# Mutating a minibinder against GINS protein PSF1

This site on DNA replication complex GINS protein PSF1 posed a problem of mixed chemistry: a helical surface of leucine, valine and alanine lay beside arginines, a histidine and an aspartate. A binder had to cover the greasy part while accommodating the polar groups.

Target sequence: MYGETANKLVQNAKRTQALPHLPPYASDLSRTIVREVRDLDRDVSAILAPYGSSFNPSADPSTACALLVNHLCMRRNKRCLLAYHKVRTEKLEGYCWEGIDILEQTGSGKEGEGGMAGKKEESSLSPEEEEYVRQYSDLLAAYKGQWTDIDLTGSLEPPRDLFIDVRVLKDAGEIQTEYGSITLTKNSQFYVRHGDVERLIAQGYLQRLS

Starting minibinder, 77 residues: NDEELEEFFLELLIEFLEEIDDEYAKIFLGDPELMKFMVKVMVEYYKQMGGNKSPEDFTRDDMEDIFEAMVEFYENN

A model of the two together, with the target as the first chain:
Amino acid sequence: MYGETANKLVQNAKRTQALPHLPPYASDLSRTIVREVRDLDRDVSAILAPYGSSFNPSADPSTACALLVNHLCMRRNKRCLLAYHKVRTEKLEGYCWEGIDILEQTGSGKEGEGGMAGKKEESSLSPEEEEYVRQYSDLLAAYKGQWTDIDLTGSLEPPRDLFIDVRVLKDAGEIQTEYGSITLTKNSQFYVRHGDVERLIAQGYLQRLS
Amino acid sequence: NDEELEEFFLELLIEFLEEIDDEYAKIFLGDPELMKFMVKVMVEYYKQMGGNKSPEDFTRDDMEDIFEAMVEFYENN
């Protein structure tokens, strides 16, 4: 019965929206919907074939109605499939922004080569989704490269005093930063993350210049 | 009763086709007699499916179920 597969896919899409994780791609449902669309398209072509390039709907209303309902059923199936893909794509993009490596977590990739041979788990992603995630992650990494000092994935609060210039007032030894250790020698000046040195400023070892 | 149902289906079909606004929809919207014919066919199939909802309870999904029943009929005949 037409519409049953589309309804199942819509329900799967709604469930996927509500879940914190991504269920396996519904490849059986998707393939069935694509087959239904192809069958409906073939039926439309068969209906139109006797008329060539000139069909007059007013002269044959019964045939016009058959064409319309086939078209509307195709349209519904296409829209359900696109909506399903949109829901999954938005979830995958969200994972990429959060820094979650969804390809690694699902076991996606070329697992049949080398060291993990014989360990094949079904991927939650379709092959097209895996490729999309790779491309989107690359795009996101390039975009973030321009803004590496700003957390685009975190709080919506505007960053204030993220990095500051400080002068060392007293020898304070080494501190660890994201970029390695720095040695705090009296009268040295550093450009450092505010959160890394906040305590030292309060203790009088450093003086904020910016 | 049939007249009431036909008026209701016509109103819904117009709204549905105006939202779609593609070549098929424009052909039907531009031909009032074709629209009336379609509505009469829809009412016939709705009754064959055992449809008995009042207008207040009728949904867009119910209308799409009618379209799917029509497609199945055309494929089997």

All structures, and all judgments of whether binding rose, fell or held, were computed rather than measured. Each design was built from and compared with the current lead, initially the starting sequence. Mutated residues belong to the binder, and their contact partners to the target.

## 1. Y24L+D31S+E68D

Tyr24 lay against target Leu67, Leu68 and His71, and Asp31 hydrogen-bonded to Ser58. Glu68 touched Tyr2 and Gly3 and formed a salt bridge with Arg76.

Predicted affinity was about unchanged, so the lead stayed. Leu24 kept both leucines but lost His71, Ser31 only grazed Ser58, and Asp68 retained Tyr2 and the salt bridge. Preserving hydrophobic contact and charge may have sufficed.

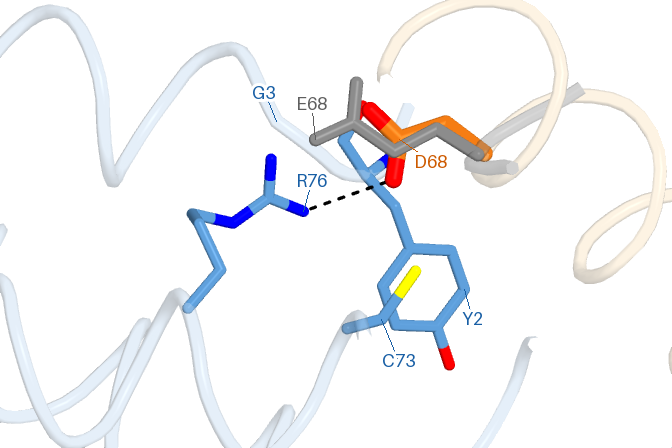
E68D near target Tyr2, Gly3, Cys73 and Arg76, with the old side chain gray, the new one orange and target residues blue. Only one of the repeated predictions is pictured each time, with dashes for its possible hydrogen bonds; some don't hold up in repeat predictions, and the text doesn't count them.

## 2. Y24F+F28V+V71S

Tyr24 and Phe28, both in helix 2, shared target Leu68, with Phe28 also covering Ala64 and Cys65. Val71 met Tyr2, Val69, Asn70 and Cys73.

The predicted effect was neutral, and the lead was kept. However, the binder sat differently, with none of the new residues in steady contact. Reduced hydrophobic bulk may have let it shift.

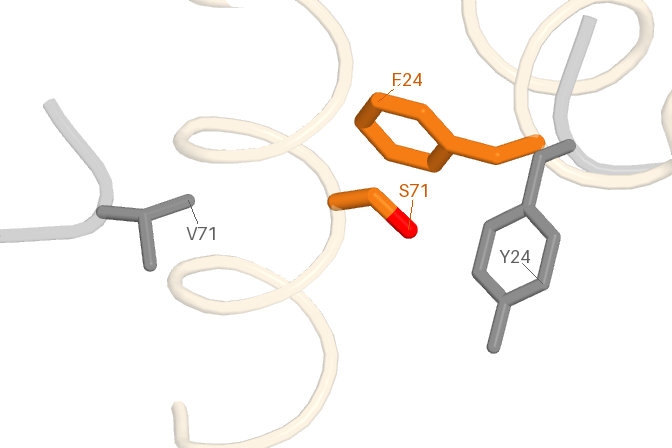
V71S and Y24F in the superimposed binders, with no target residue close enough to draw.

## 3. D22N+E68A+E75R

Loop residue Asp22 hydrogen-bonded to target His71, and Glu68 paired with Arg76. Glu75 hydrogen-bonded to Tyr2 but sat near the like-charged Asp43.

By the model, binding was about as likely as before, and nothing was carried forward. The pose changed: Asn22 and Arg75 of the binder had no stable partners, while Ala68 brushed target Arg75. The contacts did not explain the unchanged prediction.

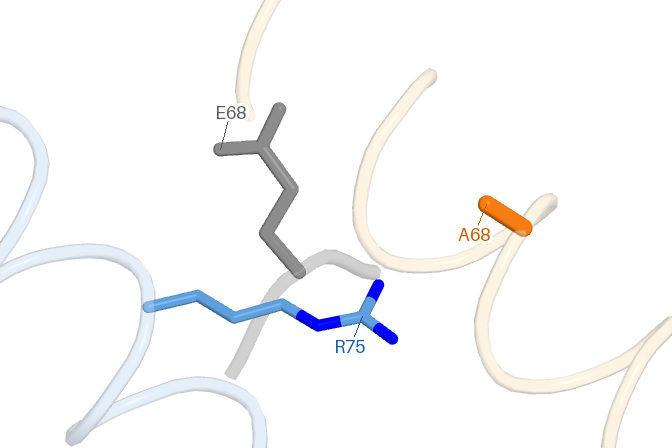
E68A near target Arg75, with the binders superimposed.

## 4. F16K+M38Q+E68D

Phe16 in helix 1 rested on target Leu72, Met38 in helix 3 on Cys65 and Leu68, and Glu68 bridged to Arg76.

Predicted affinity was far lower. Lys16 scarcely reached Leu72, while Gln38 kept methionine's partners. Asp68 held the salt bridge and hydrogen-bonded to the Gly3 backbone. Since E68D had been tolerated in design 1, polar groups on the greasy surface were the likelier cost.

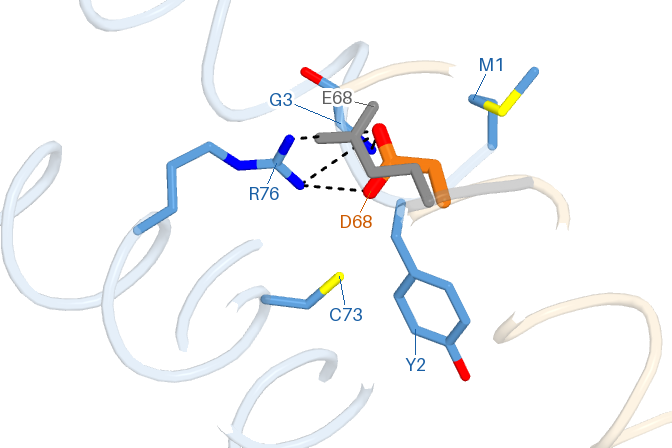
E68D among target Met1, Tyr2, Gly3, Cys73 and Arg76.

## 5. F37L+E64S+E75R

Phe37 covered target Pro61, Ser62 and Cys65. In helix 4, Glu64 formed a salt bridge with Arg76, and Glu75 bonded to Tyr2.

Predicted affinity held roughly level, leaving the lead in place. In an altered pose, Leu37 met Ala64, Cys65 and Leu68, while the other two new residues lacked steady contacts. The relocated hydrophobic packing may have compensated.

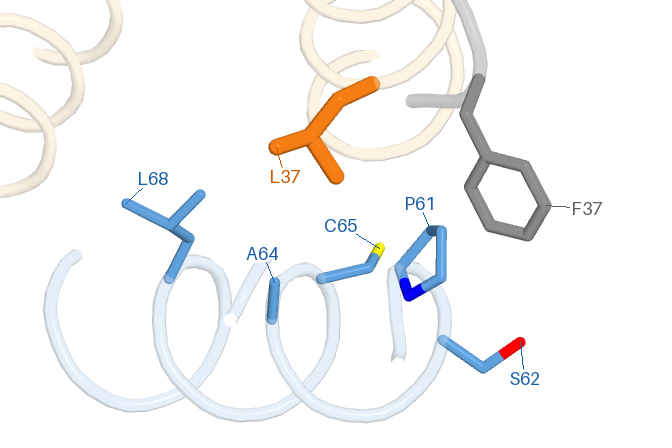
F37L beside target Pro61, Ser62, Ala64, Cys65 and Leu68.

## 6. D31E+F67A+E72R

Asp31 bonded to target Ser58, and Phe67 lay across Val69 and Leu72. Glu72 touched Met1 and hydrogen-bonded to the Tyr2 backbone.

These mutations were expected to hurt greatly. No reliable pose emerged, so new contacts could not be assigned. Removing a ring from the hydrophobic patch and reversing a charge were both plausible causes.

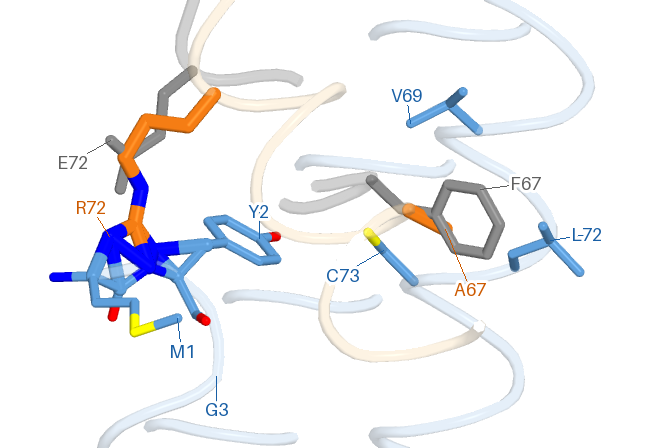
F67A and E72R with target Met1, Tyr2, Val69 and Leu72.

## 7. M38F+E72I+Y74V

Met38 contacted target Cys65 and Leu68, Glu72 held the target's N-terminus, and Tyr74 leaned on Ala66 and Val69.

Predicted affinity decreased sharply. Phe38 added Val69, but Ile72 made no lasting contact and Val74 kept only Ala66. Binder Phe67 also lost Val69, and Glu75 its bond to Tyr2. The losses along helix 4 probably outweighed the gain.

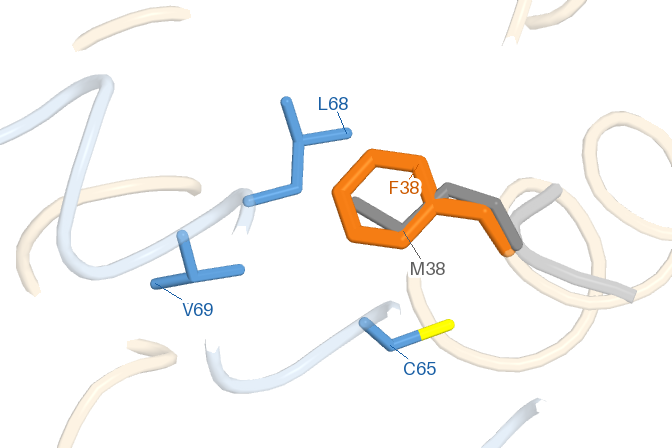
M38F against target Cys65, Leu68 and Val69.

## 8. F37T+M70W+E75L

Phe37 spanned target Pro61, Ser62 and Cys65, Met70 touched Val69, and Glu75 bonded to Tyr2.

The model rated this design much less likely to bind and could not place it confidently. Threonine may have covered too little hydrophobic surface, or tryptophan may have crowded the interface.

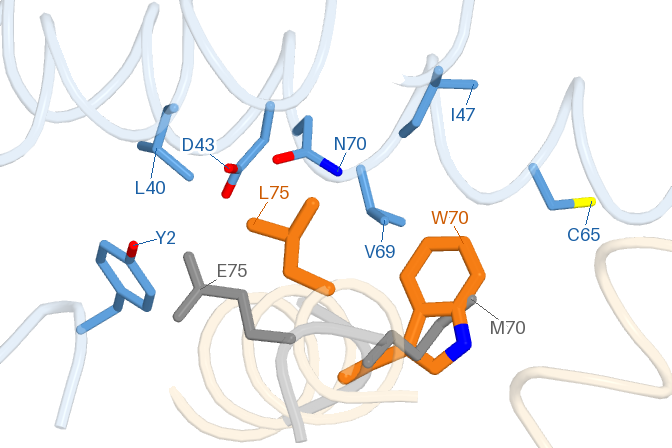
E75L and M70W overlaid on the lead's pose, near target Tyr2, Asp43, Cys65 and Val69.

## 9. F16Y+I20V+E68G

In helix 1, Phe16 contacted target Leu72 and Ile20 contacted Arg75. Glu68 touched Tyr2 and Gly3 while pairing with Arg76.

Predicted affinity was higher, and this design became the current lead. Tyr16 kept Leu72, Val20 touched both Leu72 and Arg75, and binder Leu17 also reached Leu72. Gly68 gave up the salt bridge and only skimmed Tyr2 and Cys73. Better enclosure of Leu72 was a plausible reason, though no mutation was isolated.

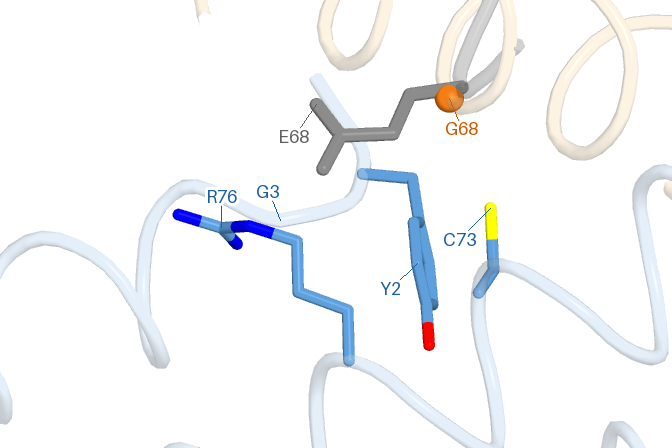
E68G near target Tyr2, Gly3, Cys73 and Arg76.

## 10. E33K+Q48M+Y74N

Glu33 and Gln48 in helix 3 had no regular target partners. Tyr74 rested on target Ala66 and Val69.

Predicted affinity barely moved, and the lead stood. Lys33 and Met48 stayed out of the interface, while Asn74 lightly touched Ala66, Val69 and Asn70. The tyrosine ring therefore seemed dispensable here.

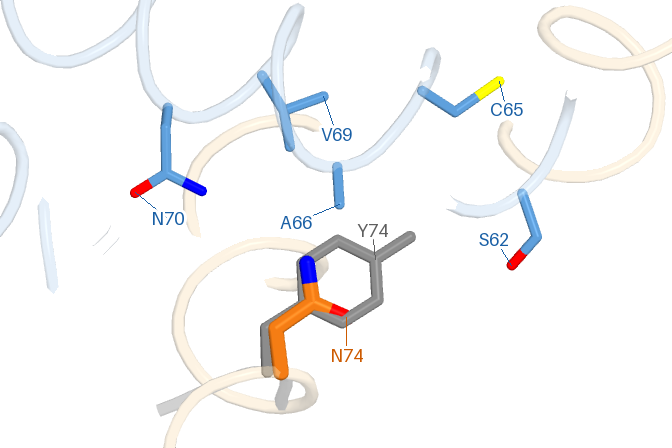
Y74N beside target Ala66, Val69 and Asn70.

## 11. V20I+Y24V+F28L

Val20 touched target Leu72 and Arg75. Tyr24 covered Leu67, Leu68 and His71, and Phe28 covered Ala64, Cys65 and Leu68.

The predicted effect was strongly negative, with no dependable pose. Ile20 had been accommodated in the starting design, so suspicion fell on shrinking both rings around Leu68 together.

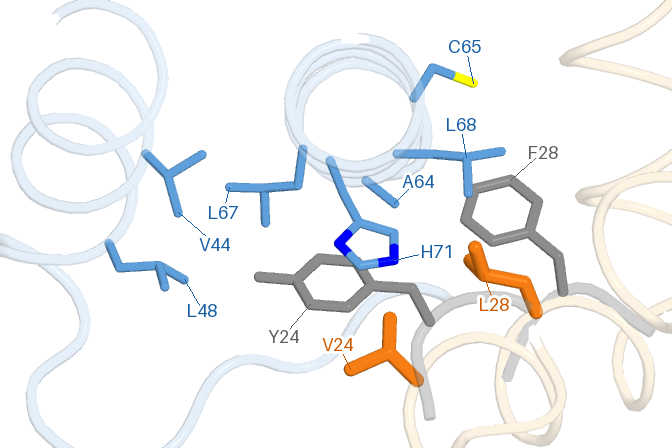
Y24V and F28L overlaid on the lead's pose, near target Ala64, Cys65, Leu67, Leu68 and His71.

## 12. Y24W+F28Y+L34F

Tyr24 and Phe28 flanked target Leu68, and Leu34 sat against Pro61 and Ala64.

Predicted affinity was lower. The binder adopted another pose, in which none of the three new rings engaged the target consistently. The larger side chains may not have fitted the original arrangement.

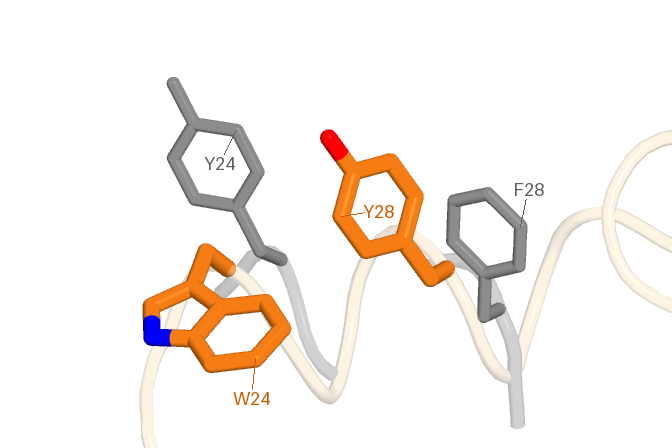
Y24W and F28Y in the superimposed binders, with no target residue within drawing range.

## 13. Y16F+F37K+F67I

Tyr16 touched target Leu72, Phe37 covered Pro61, Ser62 and Cys65, and Phe67 spanned Val69 and Leu72.

A large decrease in affinity was predicted, and the pose was unresolved. Y16F merely restored the starting residue. A charge on the uncharged patch, or loss of the ring at 67, seemed more probable as the cause.

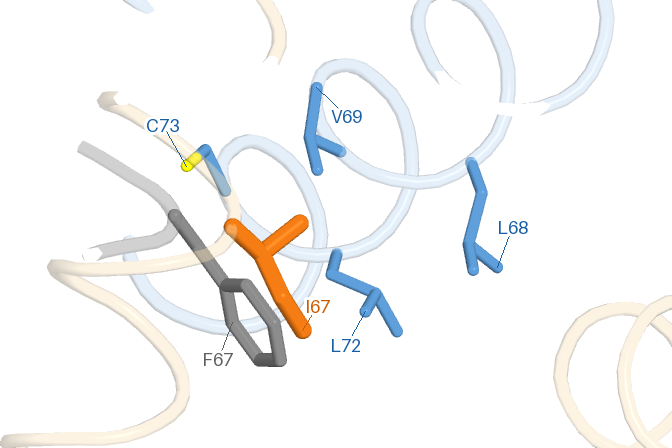
F67I overlaid on the lead's pose, near target Leu68, Val69, Leu72 and Cys73.

## 14. Y16F+D31P+E72T

Tyr16 contacted target Leu72, Asp31 hydrogen-bonded to Ser58, and Glu72 engaged Met1 and the Tyr2 backbone.

This combination was expected to hurt binding severely. The binder moved, leaving all three positions without persistent contacts. Proline may have distorted the loop, and threonine may have been too short to reach the target's N-terminus.

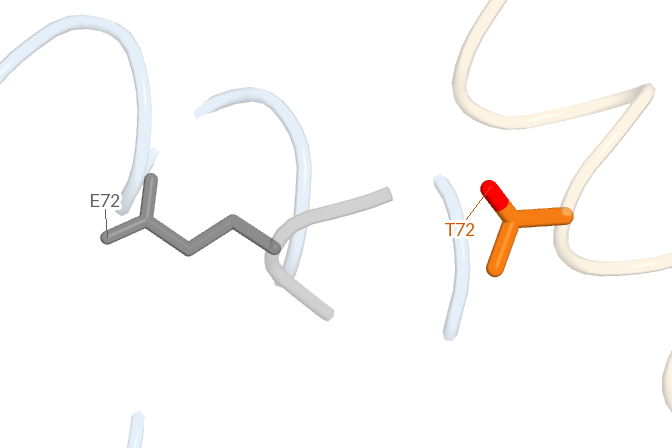
E72T in the superimposed binders, with no target residue near enough to show.

## 15. M49V+M70Y+E72R

Met49 had no steady partner, Met70 touched target Val69, and Glu72 bonded to the Tyr2 backbone.

The design was less likely to bind, by the model. Val49 remained uninvolved and Tyr70 spread over Cys65, Ala66 and Val69, while Arg72 kept Met1 without the hydrogen bond. Binder Val71 lost Cys73, and Tyr74 traded Val69 for Ile47. The missing bond or a nudged helix 4 could have been responsible.

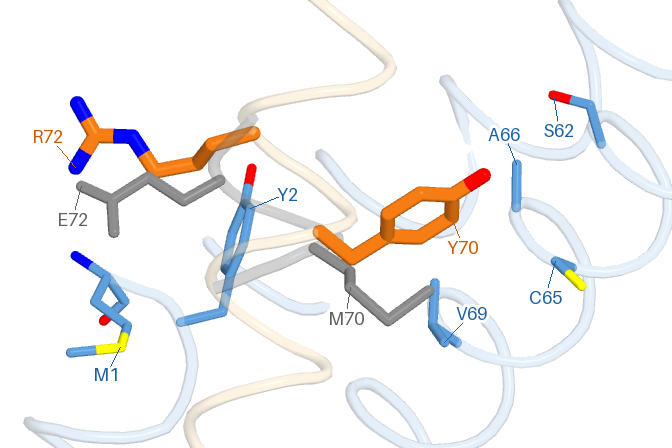
M70Y and E72R with target Met1, Tyr2, Cys65, Ala66 and Val69.

## 16. M38F+V71A+E75H

Met38 lay on target Cys65 and Leu68, and Val71 met Tyr2, Leu40, Val69, Asn70 and Cys73. In the current lead, Glu75 sat near Asp43 without bonding to Tyr2.

Predicted affinity increased, and this design took the lead. Phe38 added Val69, Ala71 kept only Tyr2 and Val69, and His75 hydrogen-bonded to Asp43. Binder Val20 lost Leu72, but Asp22, Glu64 and Asp65 gained salt bridges to target Arg75, Arg79 and Arg76, respectively. Relieved repulsion and better charge pairing probably contributed, though credit could not be divided.

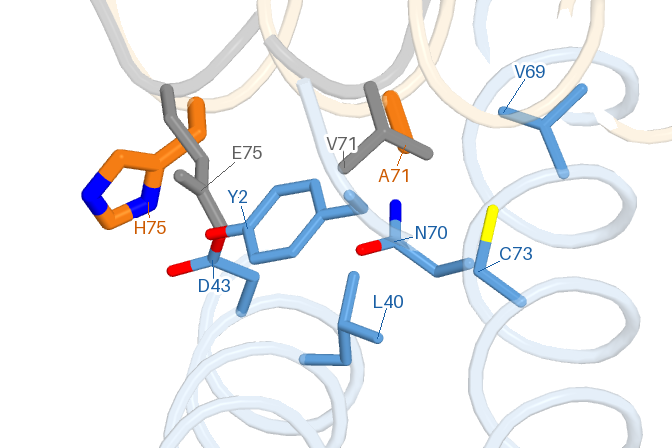
V71A and E75H near target Tyr2, Leu40, Asp43, Val69, Asn70 and Cys73.

## The resulting binder

Design 16 was best overall, carrying F16Y+I20V+M38F+E68G+V71A+E75H. Its modelled interface was confident and its predicted affinity far higher than at the start.

Final sequence: NDEELEEFFLELLIEYLEEVDDEYAKIFLGDPELMKFFVKVMVEYYKQMGGNKSPEDFTRDDMEDIFGAMAEFYHNN

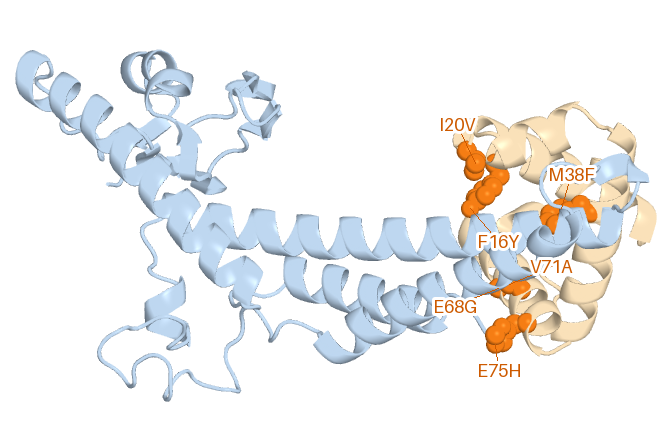
The whole final complex, with the target pale blue, the binder pale orange and side chains differing from the start as orange spheres.

## What the predictions favored

Because mutations came in groups, single-position preferences remained inferences. The predictions favored hydrophobic cover over the target stretch from Pro61 to Leu72, supplied by binder Tyr16, Leu17, Tyr24, Phe28, Leu34, Phe37, Phe38, Phe67 and Met70. Leucine at 24 was tolerated, and phenylalanine at 38 appeared in designs with both higher and lower predicted affinity.

At the rim, they favored binder acids at 22, 64 and 65 facing the target's arginines, and histidine at 75 facing target Asp43. Small residues suited binder positions 20, 68 and 71, and the ring at 74 appeared optional. Glu72 seemed worth keeping beside the target's N-terminus, since every design replacing it had lower predicted affinity.

The predictions argued against polar or charged replacements at 37, lysine at 16 paired with glutamine at 38, smaller residues at 67 and bulky rings at 70. Tyr24 and Phe28 were best left as a pair, since every design changing both shifted or lost the pose.